A minibinder against a bacterioferritin-associated ferredoxin

A leucine near the start of a helix, just past a cysteine-bearing loop, is the most distinctive residue of this site. It belongs to the bacterioferritin-associated ferredoxin of an unclassified betaproteobacterium, the target for a 93-residue helical minibinder.

Target sequence: MYICICNGITERDIHRACTEEGVQSLRELERCLGVGAGCGLCRSAAQELLSDHRRSRPVRLATADTPA

Starting binder: SLIRMMREMREIMRRLLERGRVNGVVEIFRRMYEAESGAGRDFAAEFFLNNLFNVMMENPELRDRVKEAARKILERYPEPVVAKHAQIILRHQ

This is the structural model for those sequences.
């Protein structure tokens, strides 16, 4: 899903920046990907995704994530 | 949450456009946009047109109907934020 159509940024781009580059703040995303330059929606969506990423990283080893 | 509301809006748009109801999509925009003032209008336009773009990307068969909706929205509301986002949709190949 595109969260910023002005800069062509997807939900996956945000997740990759967090997991591969250690991005943890909206300011870092703005520098890396151009998120939020003149667009309130993409800033809000990106902030939600950053918050979700920080909350959910410690609980990734649940057995439900390991298919047979 | 904002992400969940974006998904829900796209599903509504997709169902209307599959049935050929382009004007239904345009009417939803009108109601959202005209219910707001100031910066609220900018956010409503961004929210709606971002989702409309994603409907096109997820459903290539609806491309012409998505562009028709965007064209009608731009014609009625040529304000800068609407024009910027509608043009991204209209110029996408």
């Amino acid at each position: 899903m595109y969260i910023c159509i002005c800069n062509g940024i997807t939900e996956r781009d945000i997740h990759r920046a967090c997991t591969e580059e250690g991005v943890q703040s909206l300011r870092e995303l703005e520098r890396c990907l151009g998120v939020g330059a003149g667009c309130g929606l993409c800033r809000s969506a990106a902030q939600e995704l950053l918050s979700d990423h920080r909350r959910s990283r410690p609980v990734r080893l649940a057995t439900a994530d390991t298919p047979a | 949450s904002l992400i969940r509301m974006m998904r829900e809006m796209r599903e509504i748009m997709r169902r209307l456009l599959e049935r050929g109801r382009v004007n239904g999509v345009v009417e939803i925009f009108r109601r959202m946009y005209e219910a707001e003032s100031g910066a609220g209008r900018d956010f409503a336009a961004e929210f709606f047109l971002n989702n409309l773009f994603n409907v096109m990307m997820e459903n290539p068969e609806l491309r012409d109907r998505v562009k028709e909706a965007a064209r009608k929205i731009l014609e009625r509301y040529p304000e800068p934020v609407v024009a910027k986002h509608a043009q991204i949709i209209l110029r996408h190949q």

Every structure and binding effect described here was computed, and none was measured.

In the starting model, target Leu41 was surrounded by binder Leu2 and Met6 from helix 1 and Phe43, Glu46, Phe47 and Asn50 from helix 3. The binder's N-terminus hydrogen-bonded to target Glu48, while helices 3 and 5 lay along the target's N-terminal loop, Met1 to Cys6. Each mutant was built on and compared with the baseline, the best design up to that point.

The first mutant, p.Met6Glu/p.Arg10Met/p.Phe53His/p.Ile88Val, ranked far worse than the start. It could not be placed reliably on the target. Binder Met6 had touched target Met1 and Leu41, and a carboxylate between such greasy side chains is a plausible culprit. However, binder Phe53 and Ile88, both against target Ile5, lost hydrophobic surface at the same time.

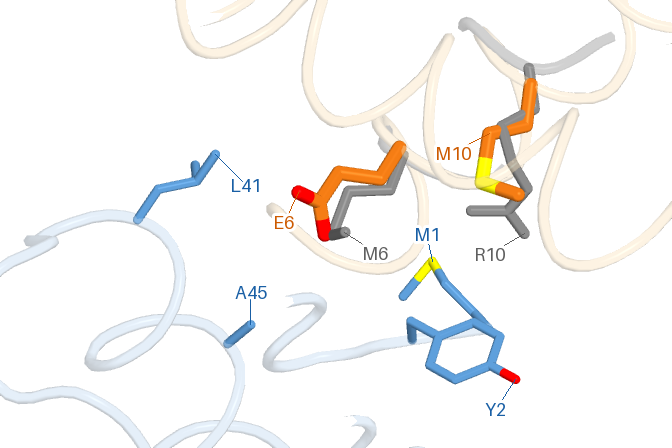
The p.Met6Glu and p.Arg10Met replacements near target Met1, Tyr2, Leu41 and Ala45, with old side chains gray, new ones orange and target residues blue. Here and below, any dashes link polar atoms that lie close in one sampled model; some don't hold up in repeat predictions, and the text doesn't count them.

With p.Ile3Val/p.Ala69Ser/p.Glu79Gln, the design scored below the baseline. The shorter binder Val3 stayed with target Glu48 and Leu49 but gave up Met1 and Ala45. That may have mattered, though the other replacements, both off the interface, could equally have been responsible.

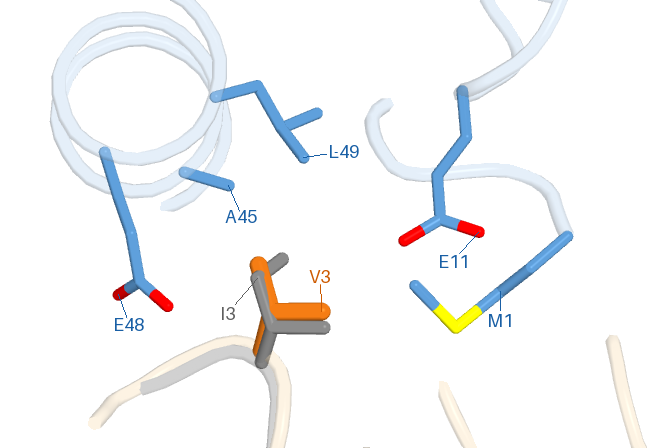
The p.Ile3Val replacement beside target Met1, Ala45, Glu48 and Leu49.

Next, p.Ile3Val/p.Glu8Met/p.Phe48Leu/p.Glu68Arg ranked higher and became the baseline. This time binder Val3 lost target Met1 but kept Ala45. Binder Arg7 now reached target Met1, and binder Asn50 added contact with target Ile5. The other three replacements had no lasting contact with the target. Since valine had appeared on both sides of the ranking, its companions probably made the difference.

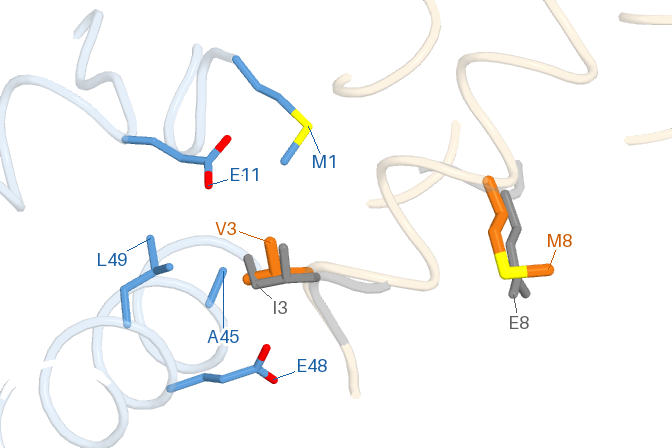
The p.Ile3Val and p.Glu8Met replacements, with target Met1, Glu11, Ala45, Glu48 and Leu49.

The combination p.Glu46Leu/p.Asn50Met/p.Asn54Phe was expected to hurt badly, and its position on the target was uncertain. The original side chains had all hydrogen-bonded to the target backbone: binder Glu46 at Gly40 and Leu41, binder Asn50 at Ile3, and binder Asn54 at Tyr2. Hydrophobic substitutes would cover those backbone groups without satisfying them, a likely reason for the fall.

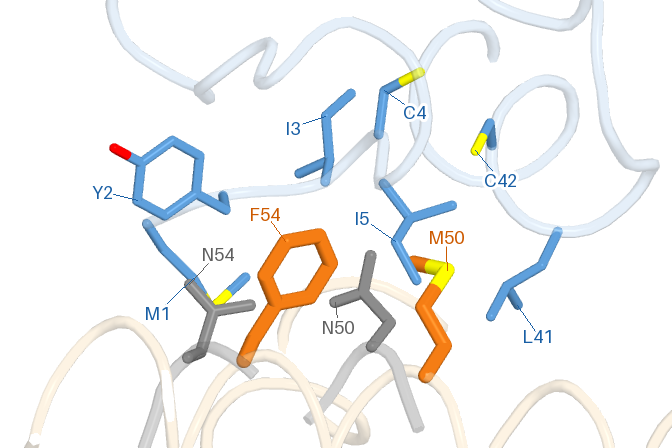
The p.Asn50Met and p.Asn54Phe replacements beside target Met1 through Ile5, Leu41 and Cys42.

Mutant p.Glu36Arg/p.Lys67Phe/p.Ala83Ser scored above the baseline and was carried forward. None of these positions engaged the target steadily before or after, so the contacts offer no explanation. An effect on the binder's own fold is possible.

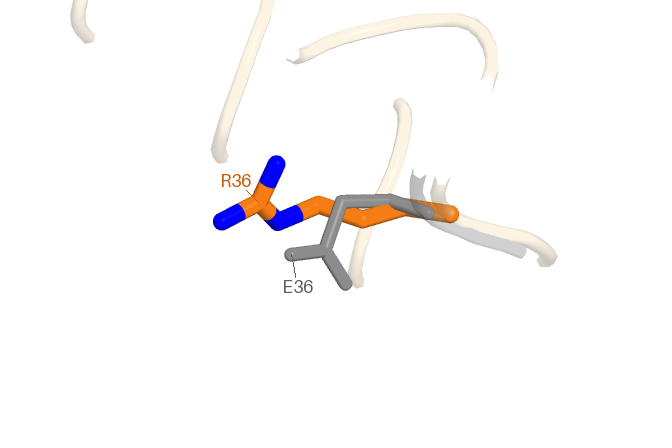
The p.Glu36Arg replacement, with no target residue close enough to draw.

A much weaker binder was expected from p.Ser1Phe/p.Val3Phe/p.Met57Leu/p.His85Tyr, which gave no trustworthy arrangement of the complex. Phenylalanine cannot offer the hydroxyl that binder Ser1 presented near target Glu48, and a ring at binder position 3 may have crowded target Ala45 and Leu49. The binder side chains facing target Tyr2, Ile5 and Cys6 changed too, so the blame cannot be narrowed.

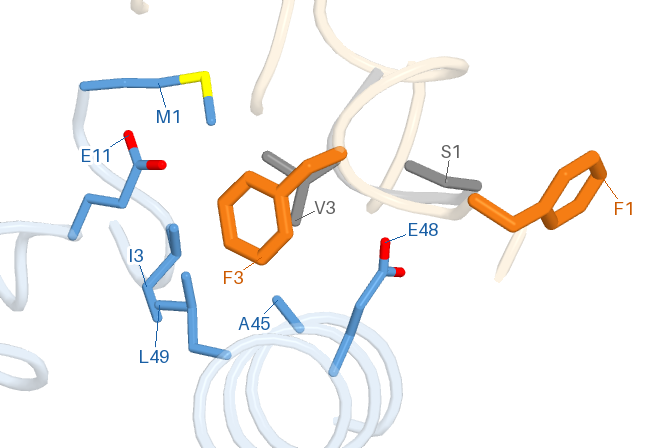
The p.Val3Phe and p.Ser1Phe replacements near target Met1, Ala45, Glu48 and Leu49.

The pair p.Arg10Ala/p.Ala86Val was expected to help, and it became the new baseline. Binder Arg10 had rested against target Met1, whereas alanine did not, and binder position 86 remained off the interface. Binder Asn50 traded its backbone hydrogen bond at target Ile3 for bonds at Tyr2 and Ile5. Binder Val3 left target Ala45, and binder His85 left target Cys6. The target loop may have settled more favorably, but neither replacement can be credited alone.

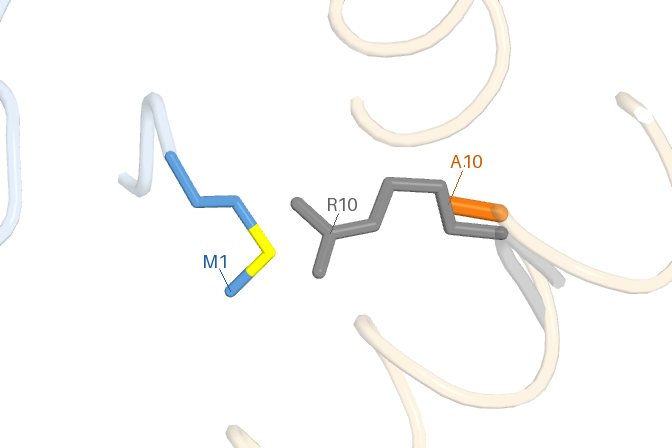
The p.Arg10Ala replacement beside target Met1.

For p.Ser37Glu/p.Phe47Met/p.Val86Ala, the ranking was lower. Binder Met47 still touched target Leu41, though a flexible chain may cradle a leucine less well than a ring does. The other two positions were away from the target, and one undid the recent valine. Binder Lys84 and His85 regained target Cys6, with no net benefit.

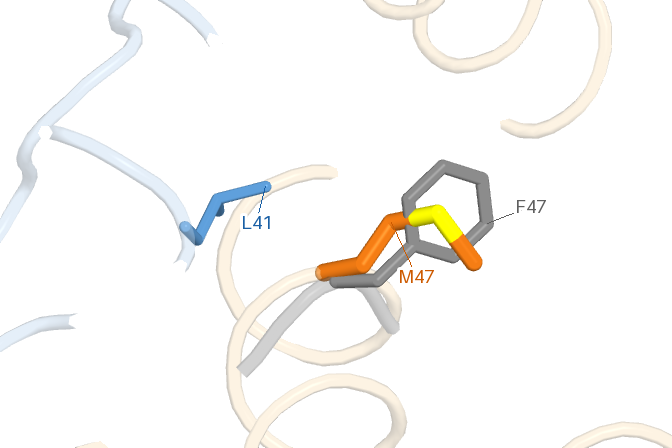
The p.Phe47Met replacement beside target Leu41.

Mutant p.Ser1His/p.Leu2Ile/p.Phe43Trp scored far below the baseline. Binder His1 only grazed target Glu48, where serine had made a hydrogen bond. Binder Ile2 kept target Ser44 and Ala45 but lost Leu41, and binder Trp43 kept Leu41 but lost Gly40. Even these fairly conservative swaps seem to have loosened the fit, with isoleucine branching too near the backbone to match leucine's reach.

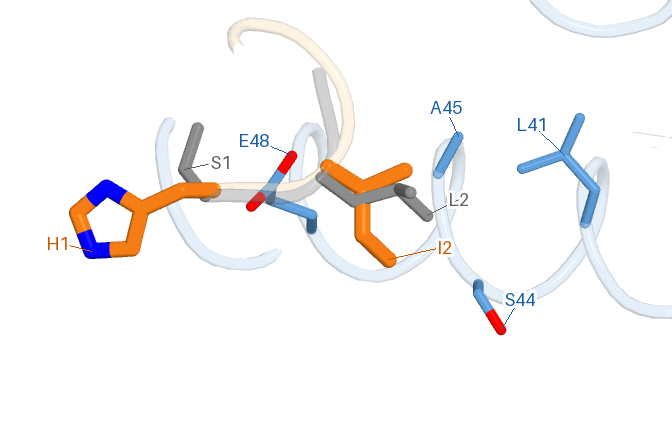
The p.Leu2Ile and p.Ser1His replacements with target Leu41, Ser44, Ala45 and Glu48.

Restoring two starting residues, p.Val3Ile/p.Phe67Lys, ranked worse. Binder Ile3 recovered target Met1 and Ala45, and helix 5 regained target Cys6, so the added contacts do not account for the drop. That cast some suspicion on the loss of binder Phe67, although it lay outside the interface.

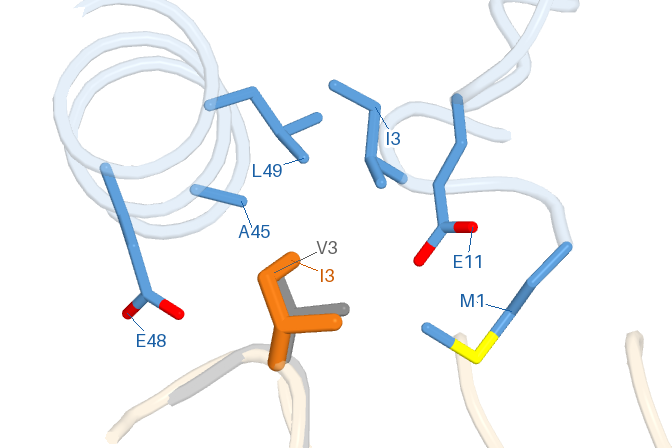
The p.Val3Ile replacement near target Met1, Ile3, Ala45, Glu48 and Leu49.

The set p.Leu2Tyr/p.Phe43Lys/p.Met57Tyr/p.Ile88Phe ranked much lower, and no dependable binding mode emerged. Binder Leu2 and Phe43 had both bordered target Leu41, which was now offered a bulky phenol and a charged amine. Larger rings also replaced the binder side chains against target Tyr2 and Ile5. Crowding and lost hydrophobic cover are both reasonable explanations.

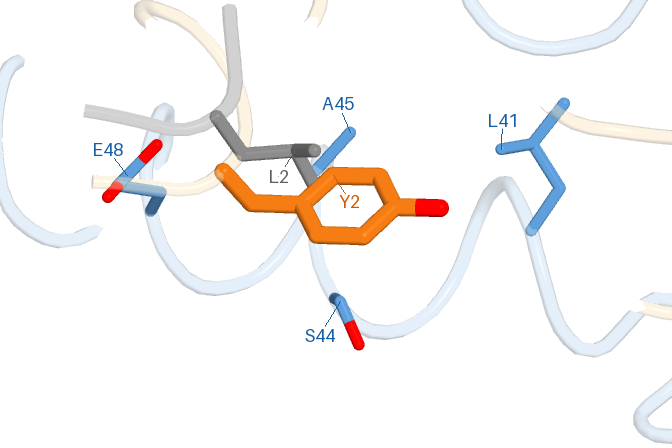
The p.Leu2Tyr replacement near target Leu41, Ser44, Ala45 and Glu48.

With p.Ser1Tyr/p.Leu49Ala, the design was expected to be a far weaker binder. Binder Tyr1 bonded to target Glu48 only through its backbone, while binder position 49 merely brushed target Ile5 before and after. Binder Asn50 slipped back from target Tyr2 and Ile5 to the Ile3 backbone, and binder His85 lost target Ile5. Either the missing serine hydroxyl or a cavity in helix 3 could have started this shift.

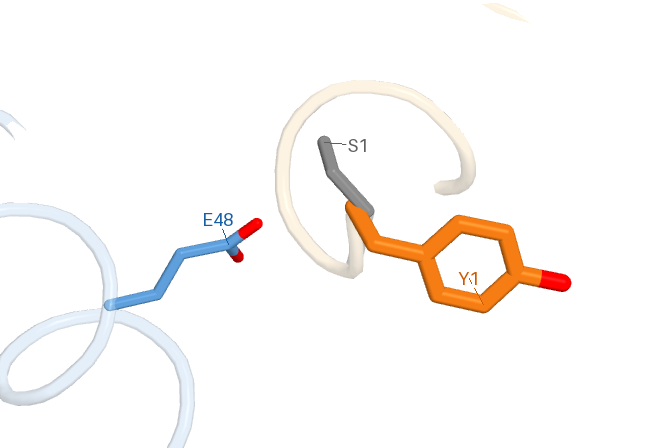
The p.Ser1Tyr replacement beside target Glu48.

Mutant p.Phe47Val/p.Asn50Glu scored well below the baseline, a large drop. Binder Val47 still met target Leu41, with less surface to offer. Binder Glu50 lay extensively against the target loop but bonded to the backbone at Ile3 and Cys4 instead of Tyr2 and Ile5. An asparagine amide both donates and accepts hydrogen bonds, whereas a carboxylate only accepts and is costly to bury, which may have outweighed the extra contact.

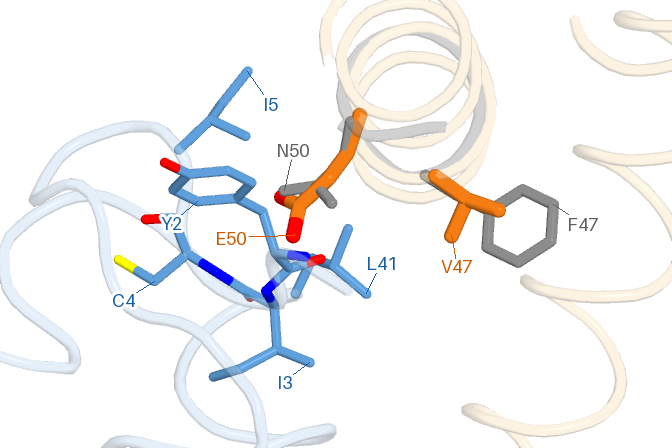
The p.Asn50Glu and p.Phe47Val replacements with target Tyr2 through Ile5 and Leu41.

Taken together, p.Ala35Gly/p.Arg36Glu/p.Phe67Lys/p.Val86Ala were expected to hurt. None held a steady contact with the target, and helix 5 again picked up target Cys6, so the interface does not explain the result. Three were reversals of retained replacements, and glycine can destabilize a helix, which suggests an effect within the binder.

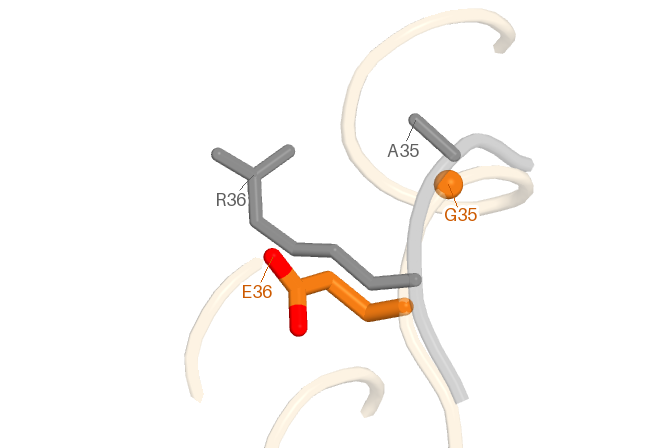
The p.Ala35Gly and p.Arg36Glu replacements, with no target residue near enough to show.

Then p.Arg7Lys/p.Phe43Val/p.Asn50Ser ranked below the baseline. Binder Lys7 preserved both the salt bridge to target Glu11 and the contact with target Met1. Binder Val43, however, fell short of target Gly40 and Leu41, and binder Ser50 lost the backbone hydrogen bonds. Binder Met6 also came off target Leu41, so thinner cover around that leucine probably contributed.

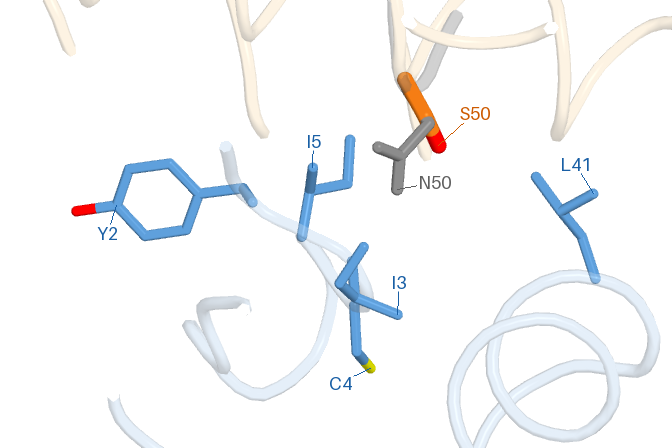
The p.Asn50Ser replacement beside target Tyr2 through Ile5 and Leu41.

The pair p.Val3Ile/p.Ala44Val ranked about level with the baseline, which stayed in place. Binder Ile3 again added target Met1 and Ala45, and binder position 44 stayed clear of the target. Isoleucine thus looked tolerable at position 3, strengthening the suspicion that p.Phe67Lys had caused the earlier drop.

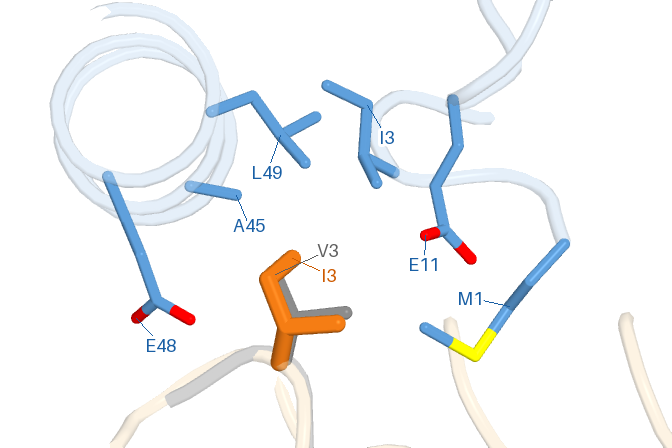
The p.Val3Ile replacement among target Met1, Glu11, Ala45, Glu48 and Leu49.

Mutant p.Phe47Asn/p.Asn50Pro/p.Phe53Ile/p.Glu58Tyr ranked far worse and could not be positioned with confidence. It removed the binder's rings from target Leu41 and from target Tyr2 and Ile5, while binder Glu58 had only skimmed target Met1. Proline at binder position 50 could not replace the amide's hydrogen bonds and may also have kinked helix 3.

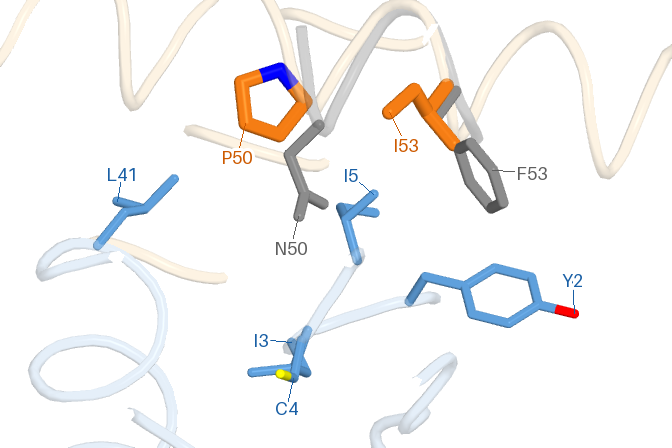
The p.Asn50Pro and p.Phe53Ile replacements near target Tyr2 through Ile5 and Leu41.

The best design overall was therefore the baseline established by p.Arg10Ala/p.Ala86Val. It ranked far better than the start and had a confidently predicted interface. In full, it carried p.Ile3Val/p.Glu8Met/p.Arg10Ala/p.Glu36Arg/p.Phe48Leu/p.Lys67Phe/p.Glu68Arg/p.Ala83Ser/p.Ala86Val, of which only Val3 touched the target steadily.

Final binder: SLVRMMRMMAEIMRRLLERGRVNGVVEIFRRMYEARSGAGRDFAAEFLLNNLFNVMMENPELRDRVFRAARKILERYPEPVVSKHVQIILRHQ

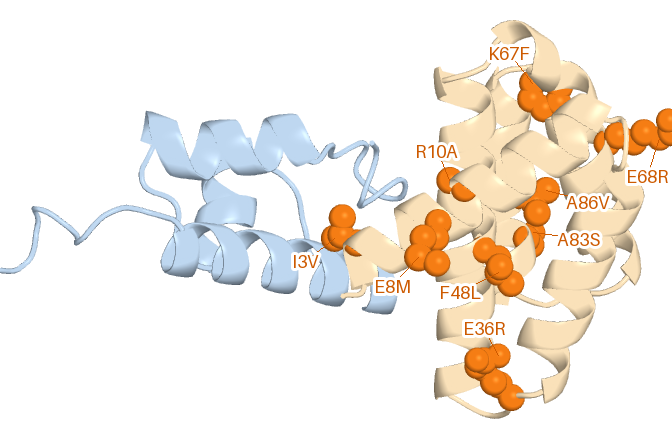
The final complex, with the target pale blue, the binder pale orange and side chains that differ from the start as orange spheres.

Because every mutant combined replacements, the preferences at single positions remain inferences. The predictions favor a close hydrophobic collar around target Leu41, made of binder Leu2, Met6, Phe43 and Phe47. They favor polar side chains wherever target backbone needs a partner: binder Glu46 at Leu41, and binder Asn50 and Asn54 along the N-terminal loop. Binder Phe53, Met57, His85 and Ile88 supply the cover for target Tyr2 and Ile5. Near target Glu48 the preference is for serine at binder position 1 and valine or isoleucine at position 3, while arginine, or possibly lysine, at position 7 pairs with target Glu11.

The predictions argue against large rings in the binder's first three positions, smaller or charged residues in the collar, and hydrophobic substitutes for the backbone-bonding side chains. Every mutant that replaced binder Asn50 ranked lower, and regaining target Cys6 never came with an improvement. What they favored was leaving the core contacts intact and adjusting the edge and body of the binder, where Phe67 and Val86 appear worth keeping.